Student: How can a small binder grip a site where exposed hydrophobic side chains lie among charged ones? The target is a DUF4242 domain-containing protein from the Terrabacteria group, possibly just one domain of it.

Target sequence: MPSYLVETFLARGAAGERQAREQRASSAAEALTRAGTRVRFGGSIHLPEDEICFFTFEAPSGREAALVAQRADLEPLRVVEAVSSIETTACLADRKEHPR

Starting minibinder: GPSYEEFNKAGKEIYKQVYALVENSTASEEELIKQADEIAERVMKEKGLGELYDRLEAGEDLGPGFDFPADAIERLVQLLLASQ

Tutor: Covering such a surface displaces water, so any polar group that gets buried needs a new partner. Every structure and outcome we discuss comes from computed predictions, and none from measurement. Each edit is compared with the parent sequence, the best design so far.

Student: The first round changes tyrosine 15 to asparagine, in the binder's helix 1. What happens?

Tutor: The variant is far less likely to bind, by the model. Tyr15 rests against the target's Phe9, Glu51, Ile52 and Leu77 and hydrogen-bonds to its Asp50 backbone. Asparagine is probably too small to span that patch, and no reliable complex emerges. Tyr15 stays.

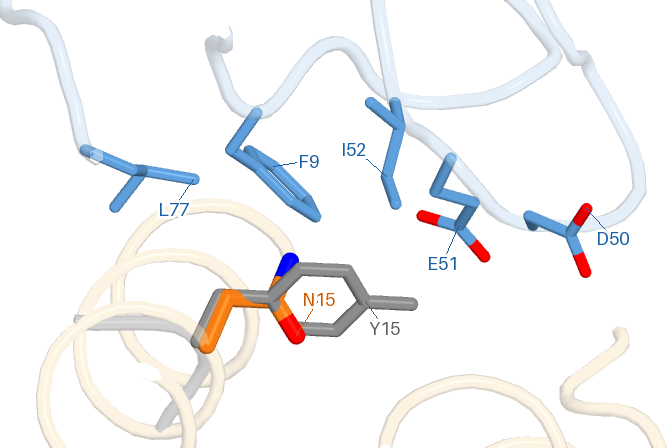
Tyrosine 15 (gray) to asparagine (orange), overlaid on the parent's pose, with target Phe9, Asp50, Glu51, Ile52 and Leu77 in blue. Throughout, dashed lines are the polar contacts of just the one model drawn; only those that persist from model to model count as bonds in the text.

Student: And leucine 79 to tyrosine, in helix 4?

Tutor: That is predicted to be very helpful, and it enters the parent sequence. Leucine only grazes target Asp50 and Ile52. Tyrosine lies against the target's strand residues Glu7, Ile52 and Phe54 and hydrogen-bonds to Glu7 and Arg78. A ring tipped with a hydroxyl seems to suit this mixed surface.

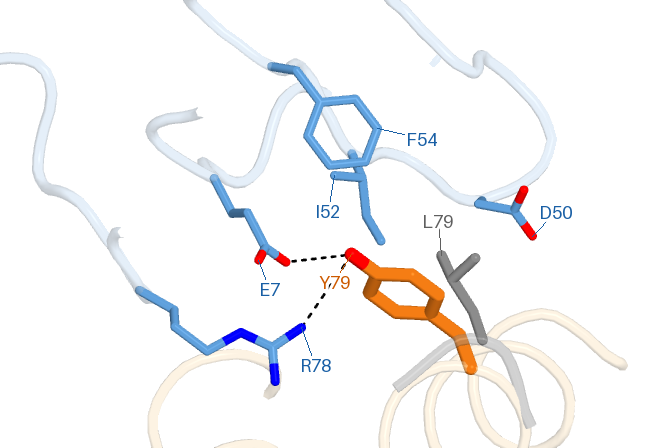
Leucine 79 to tyrosine, with target Glu7, Ile52, Phe54 and Arg78.

Student: What about tyrosine 79 to isoleucine?

Tutor: Predicted binding becomes much less likely. Isoleucine touches only target Asp50, giving up the ring's packing and the hydrogen bonds, so Tyr79 remains.

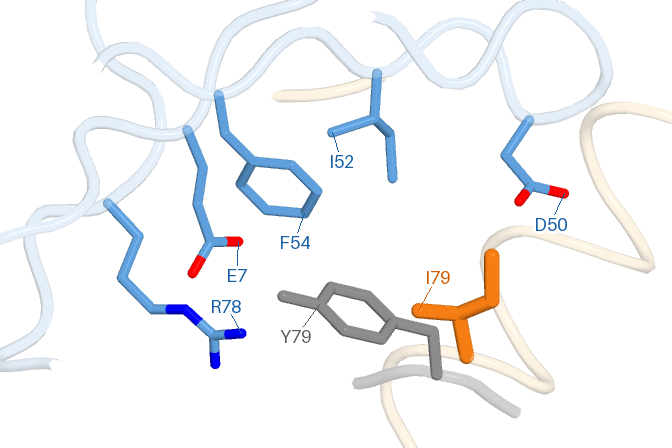
Tyrosine 79 to isoleucine, with target Glu7, Asp50 and Arg78.

Student: How does tyrosine 19 to phenylalanine fare, in helix 1?

Tutor: The model finds it very harmful. The ring still meets target Leu77 and Arg78, and binder Tyr15 gains contact with target Ile52, but the hydrogen bond and packing with target Glu7 disappear. Only the hydroxyl is removed, which suggests that its bond matters greatly.

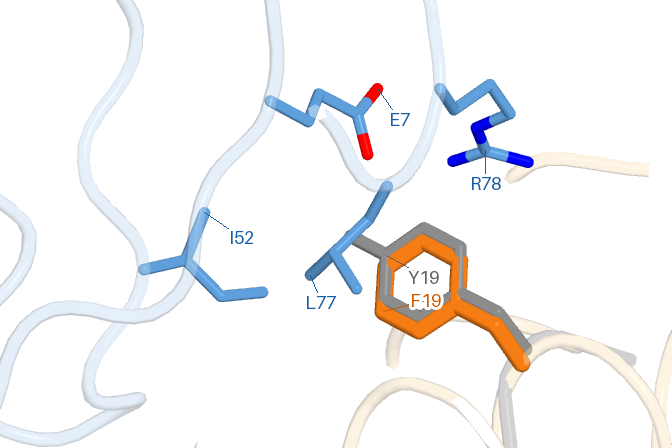
Tyrosine 19 to phenylalanine, with target Glu7, Leu77 and Arg78.

Student: And the matching edit, tyrosine 79 to phenylalanine?

Tutor: It is far less likely to bind, by the model, which cannot place the binder with confidence. Phenylalanine has no hydroxyl to offer target Glu7 and Arg78, and the ring alone appears insufficient. Both tyrosines are kept.

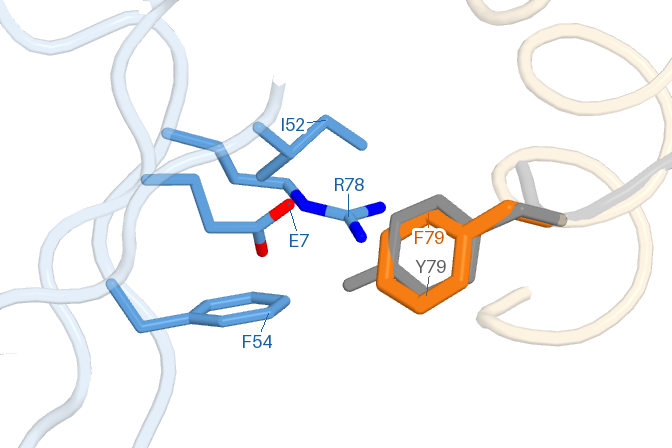
Tyrosine 79 to phenylalanine, overlaid on the parent's pose, with target Glu7, Ile52, Phe54 and Arg78.

Student: What does glycine 11 to lysine do, in helix 1?

Tutor: It makes binding much more likely in the prediction, and is carried forward. Glycine hardly reaches target Phe9, whereas lysine lies against that ring and forms a salt bridge with target Glu51. Its hydrocarbon stem and charged tip plausibly serve one neighbour each. Binder Lys12 also no longer sits near the like charge of target Arg21.

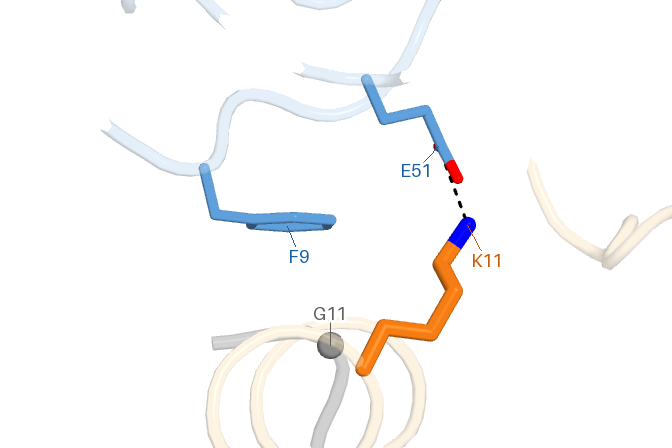
Glycine 11 to lysine, with target Phe9 and Glu51.

Student: Next comes serine 83 to threonine, in helix 4.

Tutor: It is predicted to be harmless, with no gain. Either side chain carries a hydroxyl, and either residue hydrogen-bonds to target Arg78. The parent sequence keeps serine.

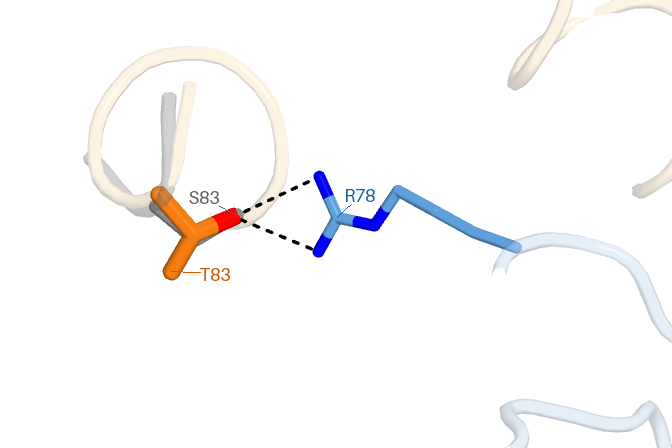
Serine 83 to threonine, with target Arg78.

Student: And leucine 62 to isoleucine, in a binder loop?

Tutor: The model sees little difference. Neither residue makes lasting contact with the target, and leucine is retained.

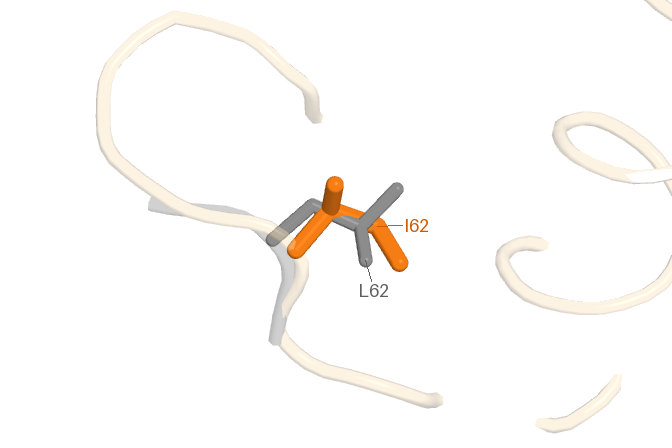
Leucine 62 to isoleucine, with no target residue near enough to draw.

Student: What about tyrosine 19 to glutamine?

Tutor: That is predicted to do great harm and is dropped. No dependable bound arrangement appears. Glutamine can form hydrogen bonds, but presumably cannot reach target Glu7 while covering Leu77 and Arg78 as tyrosine does. Together with the phenylalanine round, this suggests that position 19 needs both ring and hydroxyl.

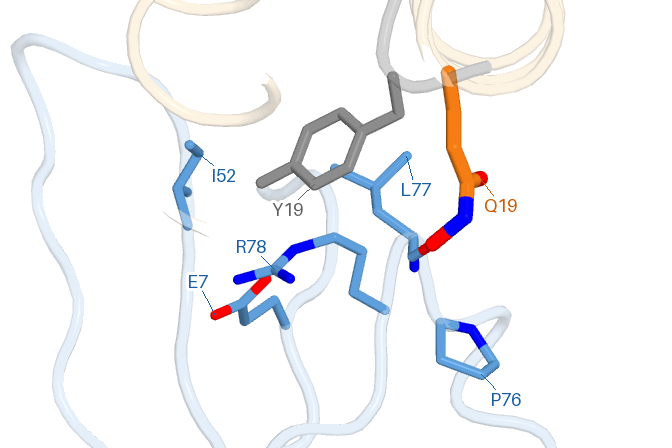
Tyrosine 19 to glutamine, with target Glu7, Leu77 and Arg78.

Student: How about lysine 12 to leucine, in helix 1?

Tutor: Binding is about as likely as before, by the model. Leucine keeps the contact with target Phe9 but loses the packing and salt bridge with Glu75. Meanwhile binder Lys16 meets target Leu77 and binder Pro69 meets target Glu51, which may compensate. Lys12 stays, though its salt bridge looks dispensable.

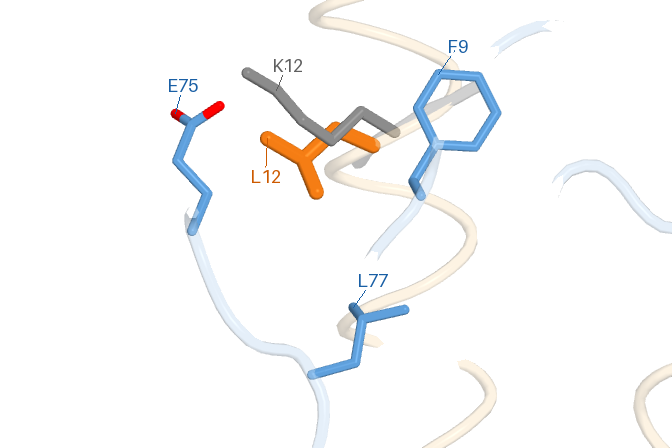
Lysine 12 to leucine, with target Phe9, Glu75 and Leu77.

Student: And lysine 11 to tyrosine?

Tutor: The prediction is strongly unfavorable, so lysine remains. Tyrosine touches target Phe9 and Glu51, but a neutral hydrogen bond replaces the salt bridge to Glu51. Elsewhere, binder Arg75 gains a salt bridge with target Glu49, and binder Lys12 loses packing against target Glu75. The positive charge at position 11 seems to matter more than a ring.

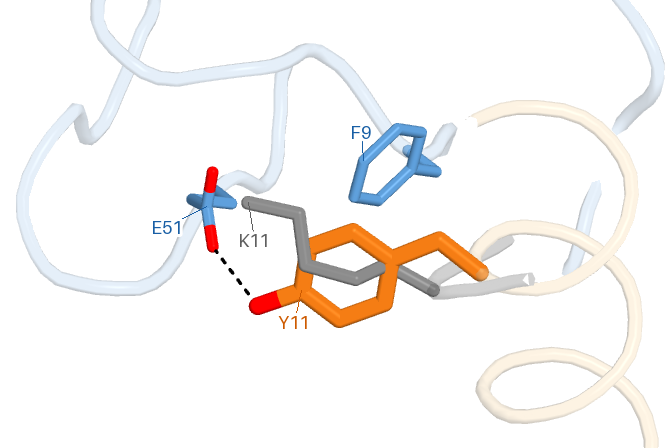
Lysine 11 to tyrosine, with target Phe9 and Glu51.

Student: What follows from leucine 76 to lysine, in helix 4?

Tutor: This variant is much less likely to bind, by the model, and is set aside. Leucine only brushes target Ile52. Lysine hydrogen-bonds to the target's Asp50 backbone, while binder Tyr15 loses its own bond there and its contact with target Leu77. Binder Lys12 also loses packing against target Glu75. The new bond may come at the cost of unseating Tyr15.

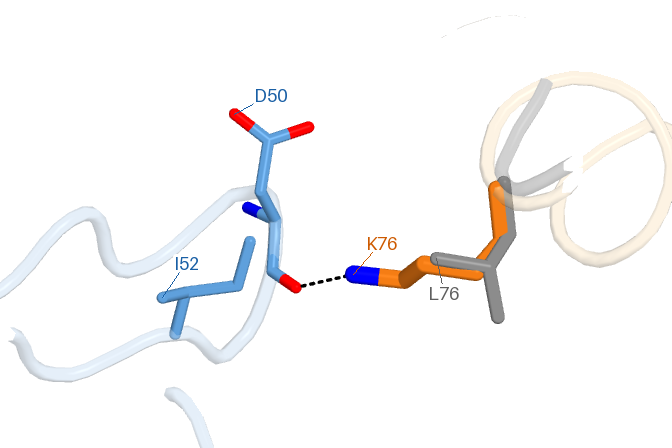
Leucine 76 to lysine, with the parent overlaid on the new pose, beside target Asp50 and Ile52.

Student: And alanine 72 to glutamine, in the same helix?

Tutor: It is predicted to be helpful and joins the parent sequence. Alanine has no consistent partner, whereas glutamine hydrogen-bonds to target Arg12 and Glu51. An amide both accepts and donates hydrogen bonds, which probably suits these opposite charges. Binder Lys11 gains packing against Glu51 but now lies near the positive Arg12, and binder Asp67 loses its salt bridge to that arginine.

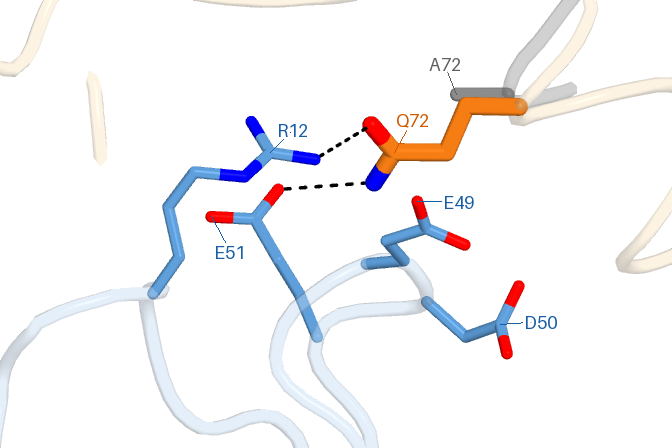
Alanine 72 to glutamine, with target Arg12 and Glu51.

Student: What about asparagine 8 to aspartate, in helix 1?

Tutor: The predicted effect is neutral, and asparagine stays. Both residues merely skim target Phe9 and Ala11, and asparagine also skims Glu51. Binder Lys11 loses its packing against target Glu51 but also its closeness to target Arg12, while binder Lys12 nears target Arg21. These shifts may roughly cancel.

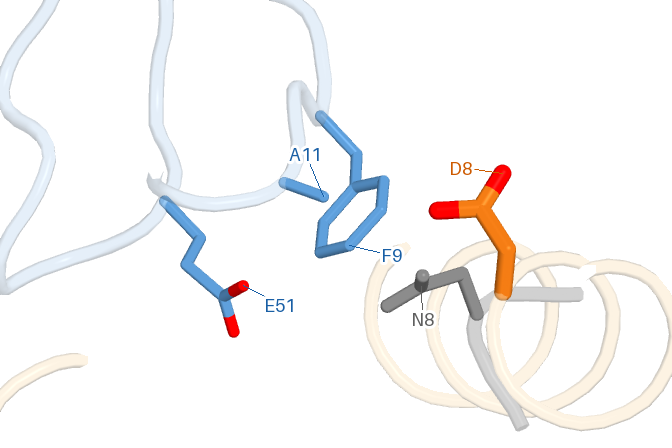
Asparagine 8 to aspartate, with target Phe9, Ala11 and Glu51.

Student: And aspartate 67 to tyrosine, in a binder loop?

Tutor: The model rates it harmless but no better, so it is not adopted. Aspartate touches target Arg12, and tyrosine adds packing against target Glu49 and Glu51 plus a hydrogen bond to the Glu49 backbone. However, binder Gln72 loses its bond to Arg12 and binder Lys11 its packing against Glu51, perhaps offsetting the gains.

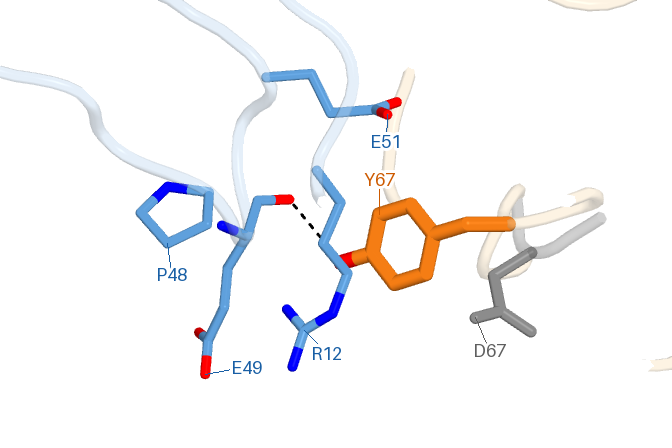
Aspartate 67 to tyrosine, with target Arg12, Glu49 and Glu51.

Student: How does lysine 11 to isoleucine do?

Tutor: Binding becomes far less likely, by the model, and no trustworthy complex is found. Lysine lies against target Phe9 and pairs with Glu51. Isoleucine is shorter and uncharged, so the missing salt bridge is again a plausible cause. Lys11 is kept.

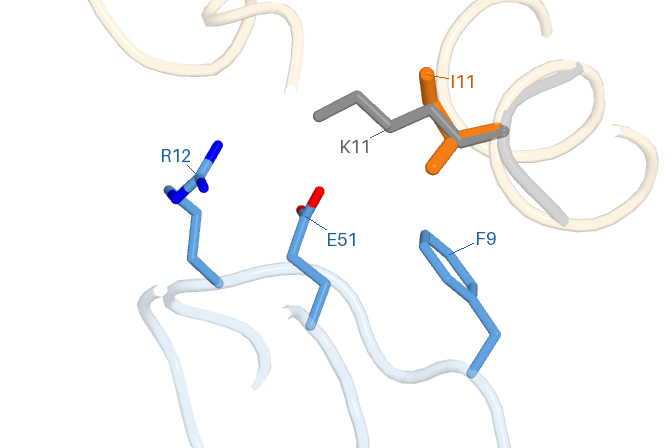
Lysine 11 to isoleucine, overlaid on the parent's pose, with target Phe9, Arg12 and Glu51.

Student: Which design ranks highest overall?

Tutor: The one combining leucine 79 to tyrosine, glycine 11 to lysine and alanine 72 to glutamine. It is predicted to be far more likely to bind than the start, and its interface is modelled with confidence.

Final sequence: GPSYEEFNKAKKEIYKQVYALVENSTASEEELIKQADEIAERVMKEKGLGELYDRLEAGEDLGPGFDFPADQIERLVQYLLASQ

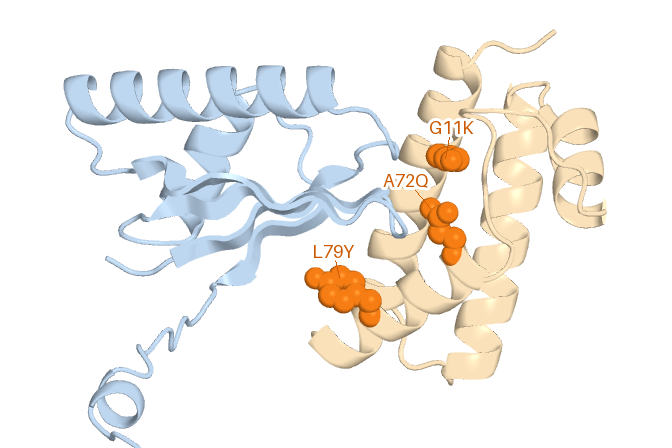
The final complex, with the target pale blue, the binder pale orange and the side chains that differ from the start as orange spheres.

Student: So what does this target want from a binder?

Tutor: The predictions favor side chains on helices 1 and 4 that combine packing with a matched polar tip. Binder Tyr15 covers the patch around target Phe9 and bonds to the Asp50 backbone, while binder Tyr19 and Tyr79 both offer hydroxyls to target Glu7. Position 11 favors a long, positive side chain for target Phe9 and Glu51, and position 72 an amide linking target Arg12 and Glu51. Binder positions 8, 12, 62, 67 and 83 tolerate the edits tried.

The predictions argue against shrinking those tyrosines, removing the hydroxyl at 19 or 79, losing the charge at 11, or placing lysine at 76. They also suggest judging each new contact by what it displaces.